Student: The target is a DUF2087 domain-containing protein: MEIIKFPFDSVAFFERCVRNKTIPRNDFEKQAILMRLIEDFKDDTFYSEQDVDGSIKKYFEDYALLRREFVNFGYMGRDASGAKYWVTKRKLTKEDVSKNTILRRHAKVFGVLDEK

The starting nanobody, numbered sequentially along its chain, is: QVQLVESGGGLVQAGGSLRLSCAASGFTVSSYMMYWYRQAPGKEREWVAAIRKKTGSAEYADSVKGRFTISRDNAKNTVYLQMNSLKPEDTAVYYCYVYKDASYWGQGTQVTVSA

Tutor: All structures and outcomes here come from computation, and none from measured binding.

Student: Gain or loss from the nanobody's Ala50 to Arg with Ser103 to Glu?

Tutor: A large predicted loss. Ala50 in CDR2 rests against the target's Phe46, while Ser103 in CDR3 only grazes its Thr88. The variant cannot be placed reliably. Arginine may be too bulky beside that ring, but either substitution could be responsible.

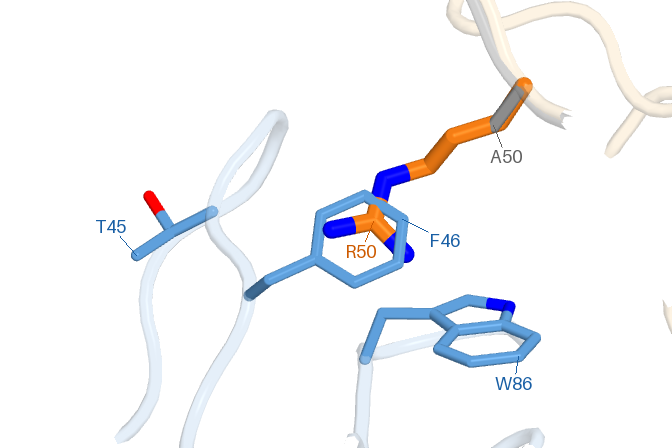
Ala50 to Arg, overlaid on the earlier pose near the target's Thr45, Phe46 and Trp86, with the old side chain gray, the new one orange and target residues blue. Dashes in these pictures mark polar contacts in a single prediction; the text follows the consensus of the predictions, so the two can differ.

Student: Is Met33 to Phe good or bad for binding?

Tutor: Bad, by prediction. Met33 in CDR1 lies against the target's Asp44 and Phe46, and with phenylalanine the pose becomes uncertain. A flexible chain may fit there better than a rigid ring.

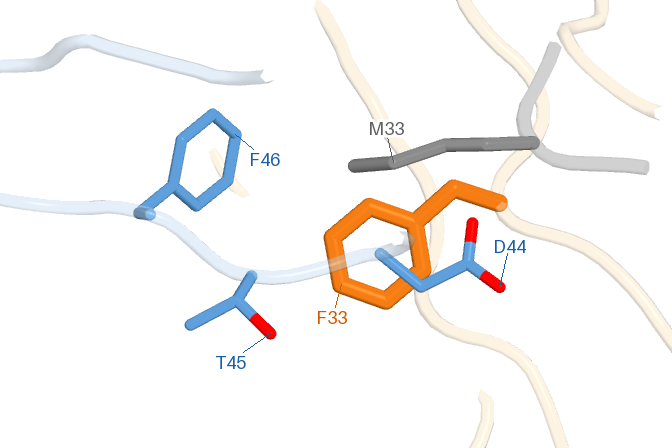
Met33 to Phe, with the target's Asp44, Thr45 and Phe46.

Student: What does Ala102 to Leu do to affinity?

Tutor: It leaves predicted affinity about the same. This CDR3 alanine touches the target's Met1, and leucine reaches Ile3 as well. The added contact brings no clear benefit, so the starting design remains the template we build on.

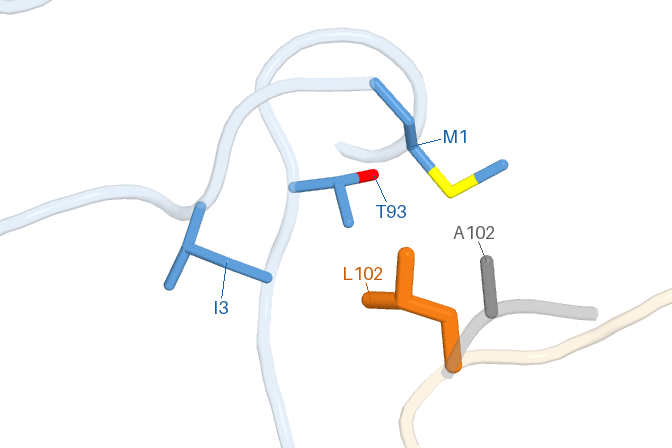
Ala102 to Leu, with the target's Met1, Ile3 and Thr93.

Student: Does Glu59 to Asn bring a gain or a loss?

Tutor: A computed loss. Glu59 in CDR2 leans on the target's Phe46 and forms a salt bridge with its Lys84. No dependable pose emerges with asparagine, which is shorter and neutral, so reach and charge may both matter.

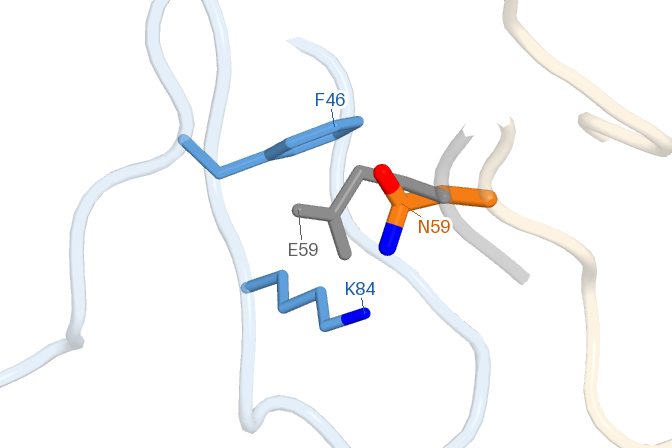
Glu59 to Asn, with the target's Phe46 and Lys84.

Student: Good or bad: Arg52 to Tyr with Tyr104 to Phe?

Tutor: Very bad for predicted binding. Arg52 in CDR2 touches the target's Asp44 and hydrogen-bonds to its backbone, whereas Tyr104 in CDR3 has no consistent partner. The variant's placement is uncertain. I suspect the lost arginine, though this step cannot separate them.

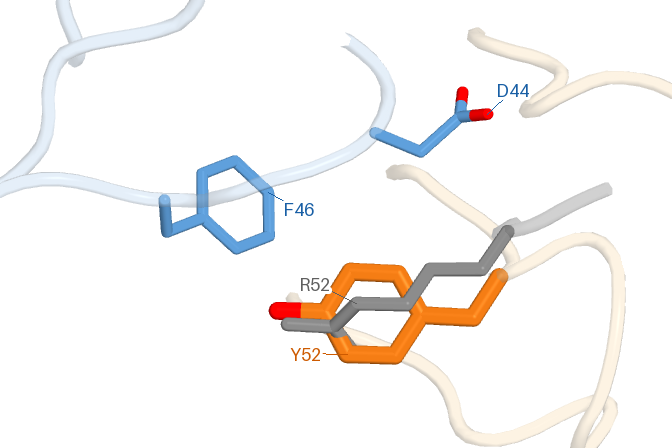
Arg52 to Tyr, with the target's Asp44 and Phe46.

Student: How does Lys53 to Gly affect affinity?

Tutor: It sharply reduces expected affinity, leaving no trustworthy pose. Lys53 in CDR2 sits against the target's Asp44 and bonds to it through its own backbone. Glycine could still make that hydrogen bond, but it offers no side chain and may loosen the loop.

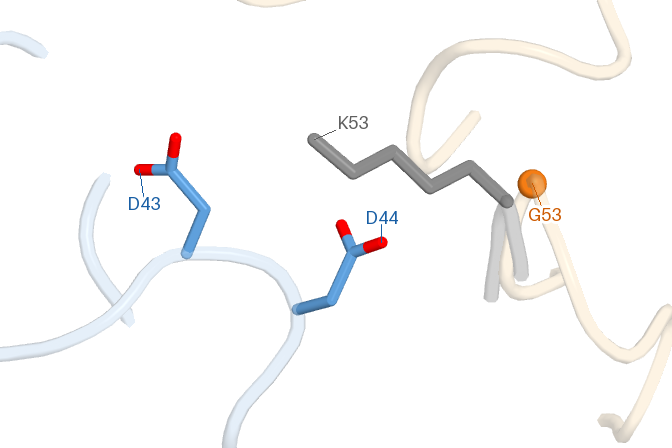
Lys53 to Gly, with the target's Asp43 and Asp44.

Student: Gain or loss from Met33 to His with Ser103 to His?

Tutor: A large modelled loss, without a reliable pose. A polar ring replaces the methionine against the target's Asp44 and Phe46, and another replaces the small serine near its Thr88. Either could fit poorly.

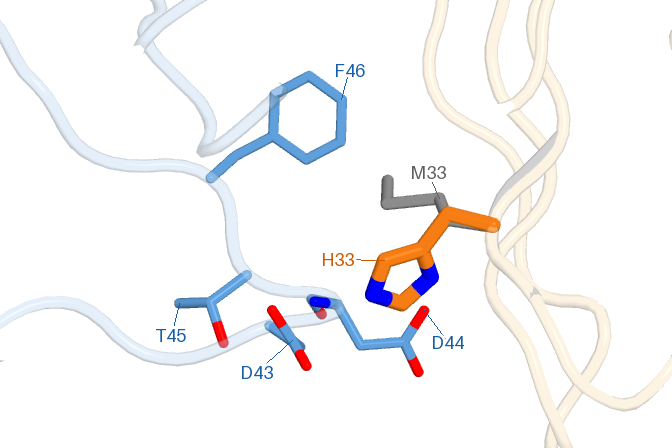
Met33 to His, overlaid on the earlier pose near the target's Asp43, Asp44, Thr45 and Phe46.

Student: Are Tyr35 to Glu and Tyr99 to Arg good or bad together?

Tutor: Bad for predicted binding. Tyr35 in CDR1 meets the target's Trp86. Tyr99 in CDR3 lies along its Thr88 and Lys89 and hydrogen-bonds to the backbone of Arg90 and Lys91. The new pose is unresolved, but an acid beside tryptophan and a positive charge among basic residues are both plausible liabilities.

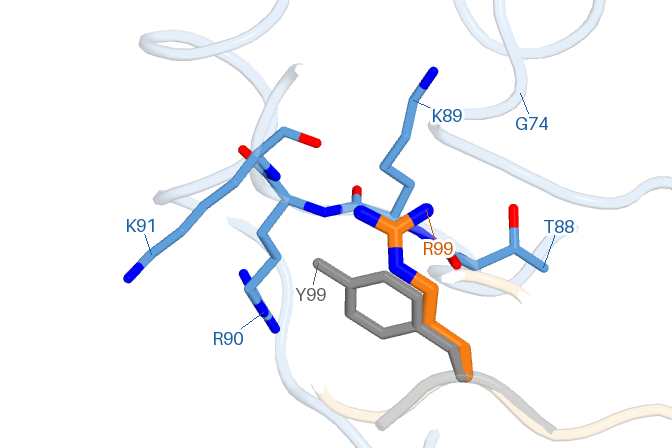
Tyr99 to Arg, overlaid on the earlier pose near the target's Gly74, Thr88, Lys89, Arg90 and Lys91.

Student: What do Met33 to Leu and Tyr99 to Ile do to affinity?

Tutor: They greatly reduce it in the prediction, and the complex is again uncertain. Leucine puts a branch where methionine meets the target's Asp44 and Phe46, and isoleucine cannot make tyrosine's bonds to Arg90 and Lys91. Their separate effects are unknown.

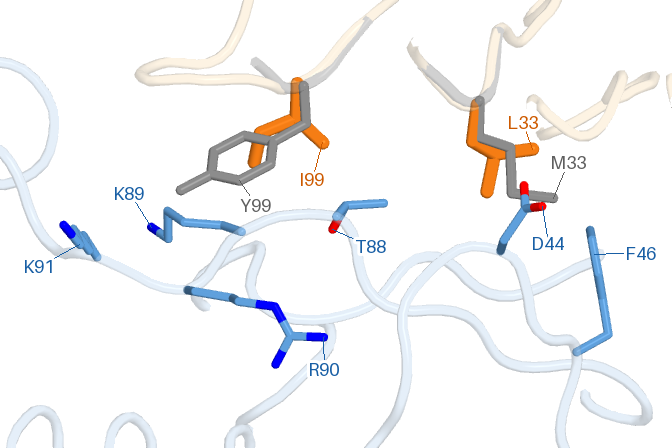
Tyr99 to Ile and Met33 to Leu, overlaid on the earlier pose near the target's Asp44, Phe46, Thr88, Lys89, Arg90 and Lys91.

Student: Gain or loss from Tyr35 to Phe with Tyr99 to Leu?

Tutor: A large predicted gain, and this becomes the template. Phe35 keeps the contact with the target's Trp86. Leu99 gives up the bonds to Arg90 and Lys91 but lies along Val87, Thr88 and Lys89, so those bonds are evidently dispensable. The nanobody's framework Tyr37 now hydrogen-bonds to Trp86, and its Ser103 to the backbone of Thr88. The pair may let the surfaces settle together better, though neither substitution earns the credit alone.

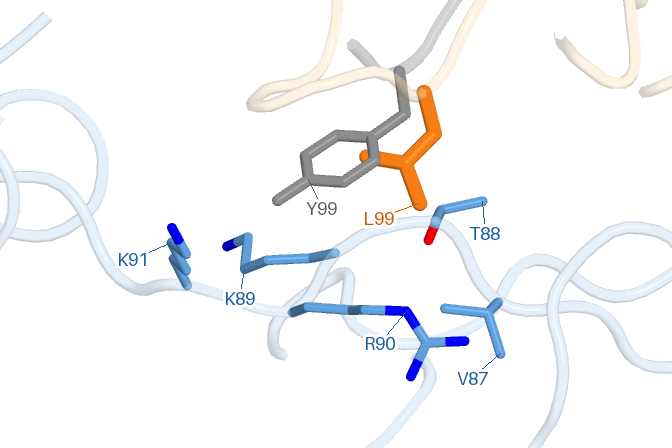
Tyr99 to Leu, with the target's Val87, Thr88, Lys89, Arg90 and Lys91.

Student: Good or bad: Phe35 to Asn with Leu99 to Ile?

Tutor: Very bad for modelled binding. Asn35 hardly reaches the target's Trp86, and Ile99 keeps Thr88 and Lys89 but loses Val87. The nanobody's Met33 picks up Trp86, which apparently cannot make up for the thinner hydrophobic contact.

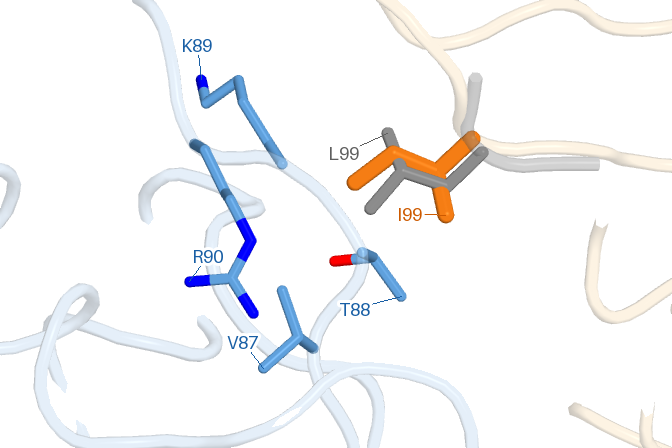
Leu99 to Ile, with the target's Val87, Thr88, Lys89 and Arg90.

Student: What happens to affinity with Ser103 to Trp?

Tutor: Predicted affinity falls steeply. Tryptophan spreads over the target's Met1, Lys89, Thr93, Glu95 and Asp96, and the nanobody's Tyr60 backbone bonds to Lys84. But serine's hydrogen bond to the Thr88 backbone disappears. That small, well-placed bond seems worth more than a large ring on a mostly polar surface.

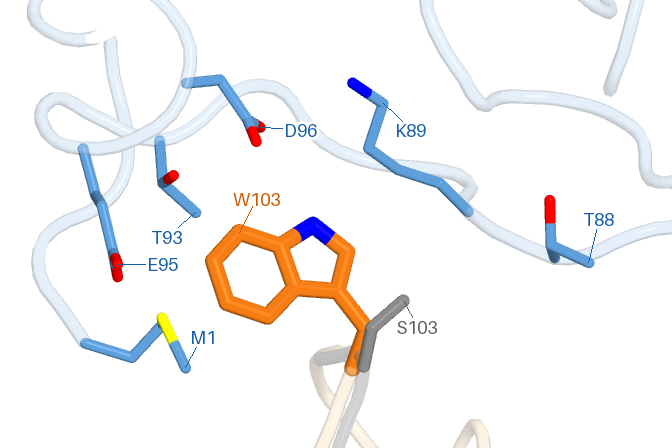
Ser103 to Trp, with the target's Met1, Thr88, Lys89, Thr93, Glu95 and Asp96.

Student: Gain or loss from Phe35 to Gly with Ser103 to Ala?

Tutor: A large computed loss, with no convincing pose. This removes both the ring against the target's Trp86 and the hydroxyl beside its Thr88 backbone. Either deletion could explain it.

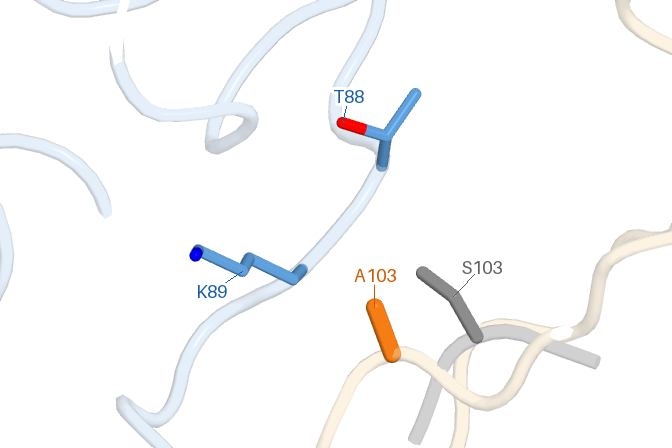
Ser103 to Ala, with the target's Thr88 and Lys89.

Student: Is Lys53 to Tyr good or bad for binding?

Tutor: Good, by prediction, and Tyr53 joins the template. Like lysine, it touches the target's Asp44 and bonds to it through the backbone, while the nanobody's Phe35 now also reaches Phe46. The contacts do not fully explain the gain. Together with glycine's result, it suggests that a substantial side chain matters here more than a positive charge.

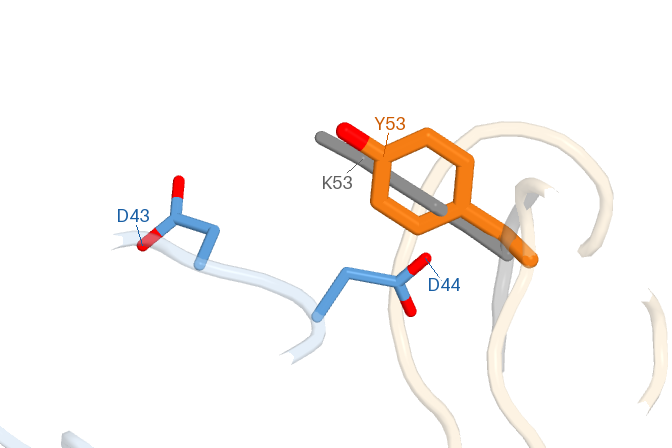
Lys53 to Tyr, with the target's Asp43 and Asp44.

Student: What do Tyr97 to Phe and Leu99 to Ala do to affinity?

Tutor: They raise expected affinity, and both enter the template. In CDR3, Phe97 still touches the target's Thr88 but loses tyrosine's bond to its backbone. Ala99 keeps only Thr88, and Phe35 loses Phe46. In exchange, the nanobody's Asp101 settles against Lys91 and makes backbone-to-backbone hydrogen bonds with Arg90 and Lys91. Perhaps the trimmed side chains let the loop approach more closely.

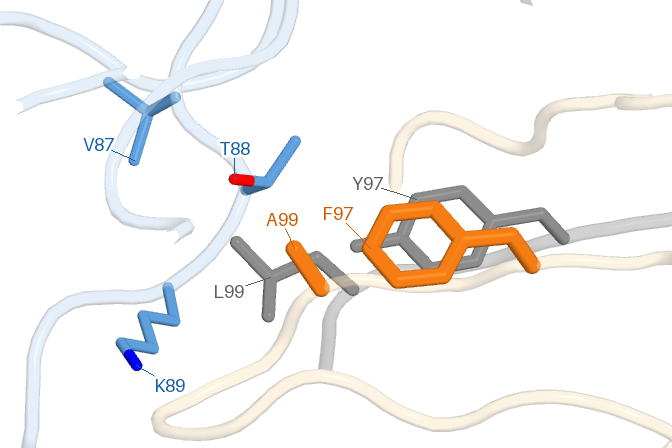
Leu99 to Ala and Tyr97 to Phe, with the target's Val87, Thr88 and Lys89.

Student: Gain or loss from Met33 to His with Asp101 to Glu?

Tutor: A large predicted loss, and the pose shifts. His33 keeps the target's Phe46 but trades Asp44 for Trp86. Glu101 has no stable contact, forfeiting aspartate's backbone bonds and its salt bridge to Lys91. The nanobody's Tyr37 switches its bond from Trp86 to Asp79, and its Trp47 leaves Phe46 and Asp79 as Phe35 picks them up. Either substitution could drive this rearrangement.

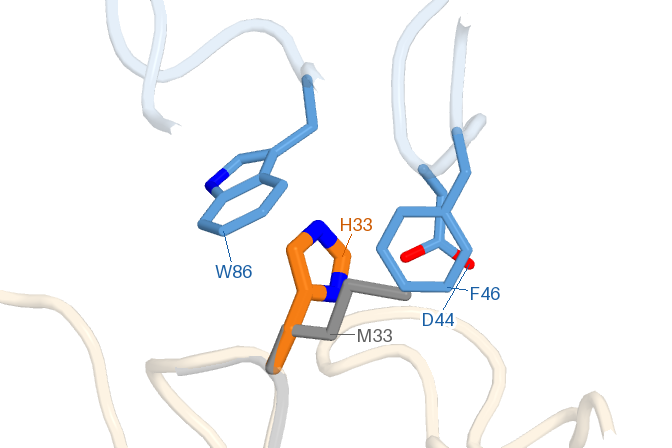
Met33 to His, with the old binder overlaid on the new pose near the target's Asp44, Phe46 and Trp86.

Student: Which design comes out best overall?

Tutor: The template carrying Phe35, Tyr53, Phe97 and Ala99. Its interface is confidently modelled, and its predicted binding is far better than the starting design's: QVQLVESGGGLVQAGGSLRLSCAASGFTVSSYMMFWYRQAPGKEREWVAAIRYKTGSAEYADSVKGRFTISRDNAKNTVYLQMNSLKPEDTAVYYCFVAKDASYWGQGTQVTVSA

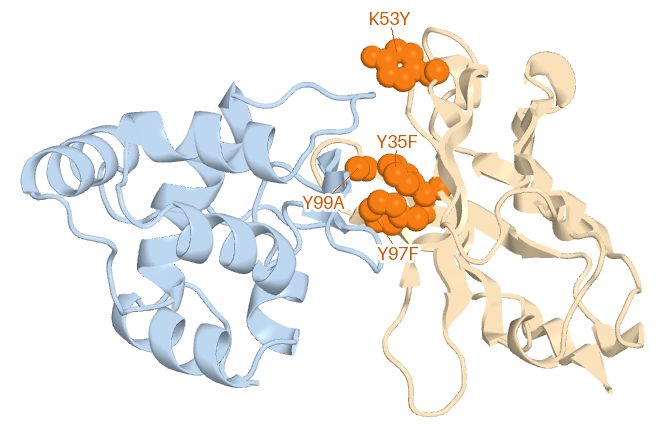
The whole final complex, with the target pale blue, the binder pale orange and side chains that differ from the start as orange spheres.

Student: So what does this target want from a binder?

Tutor: The predictions favor hydrophobic cover for the target's Phe46 and Trp86, supplied by the nanobody's flexible Met33, aromatic Phe35, small Ala50 and framework Trp47, with Tyr37 adding a hydrogen bond. They favor CDR2 holding the target's Asp44 through Arg52, a substantial side chain such as Tyr53, and the backbone at 53 and 54, while Glu59 pairs with the target's Lys84.

Along the target's Thr88 to Lys91, they favor a CDR3 that bonds to the backbone, using the small, polar Ser103 and the main chain of Asp101, whose acid also pairs with Lys91. Nonpolar Phe97 and Ala99 suit this arrangement as a pair.

They disfavor phenylalanine at 33, glycine at 53, asparagine at 59 and tryptophan at 103. Losing the ring at 35 also looks unwise, though it is only ever removed alongside another substitution. Extra contact alone, as at 102 and 103, brings no predicted gain.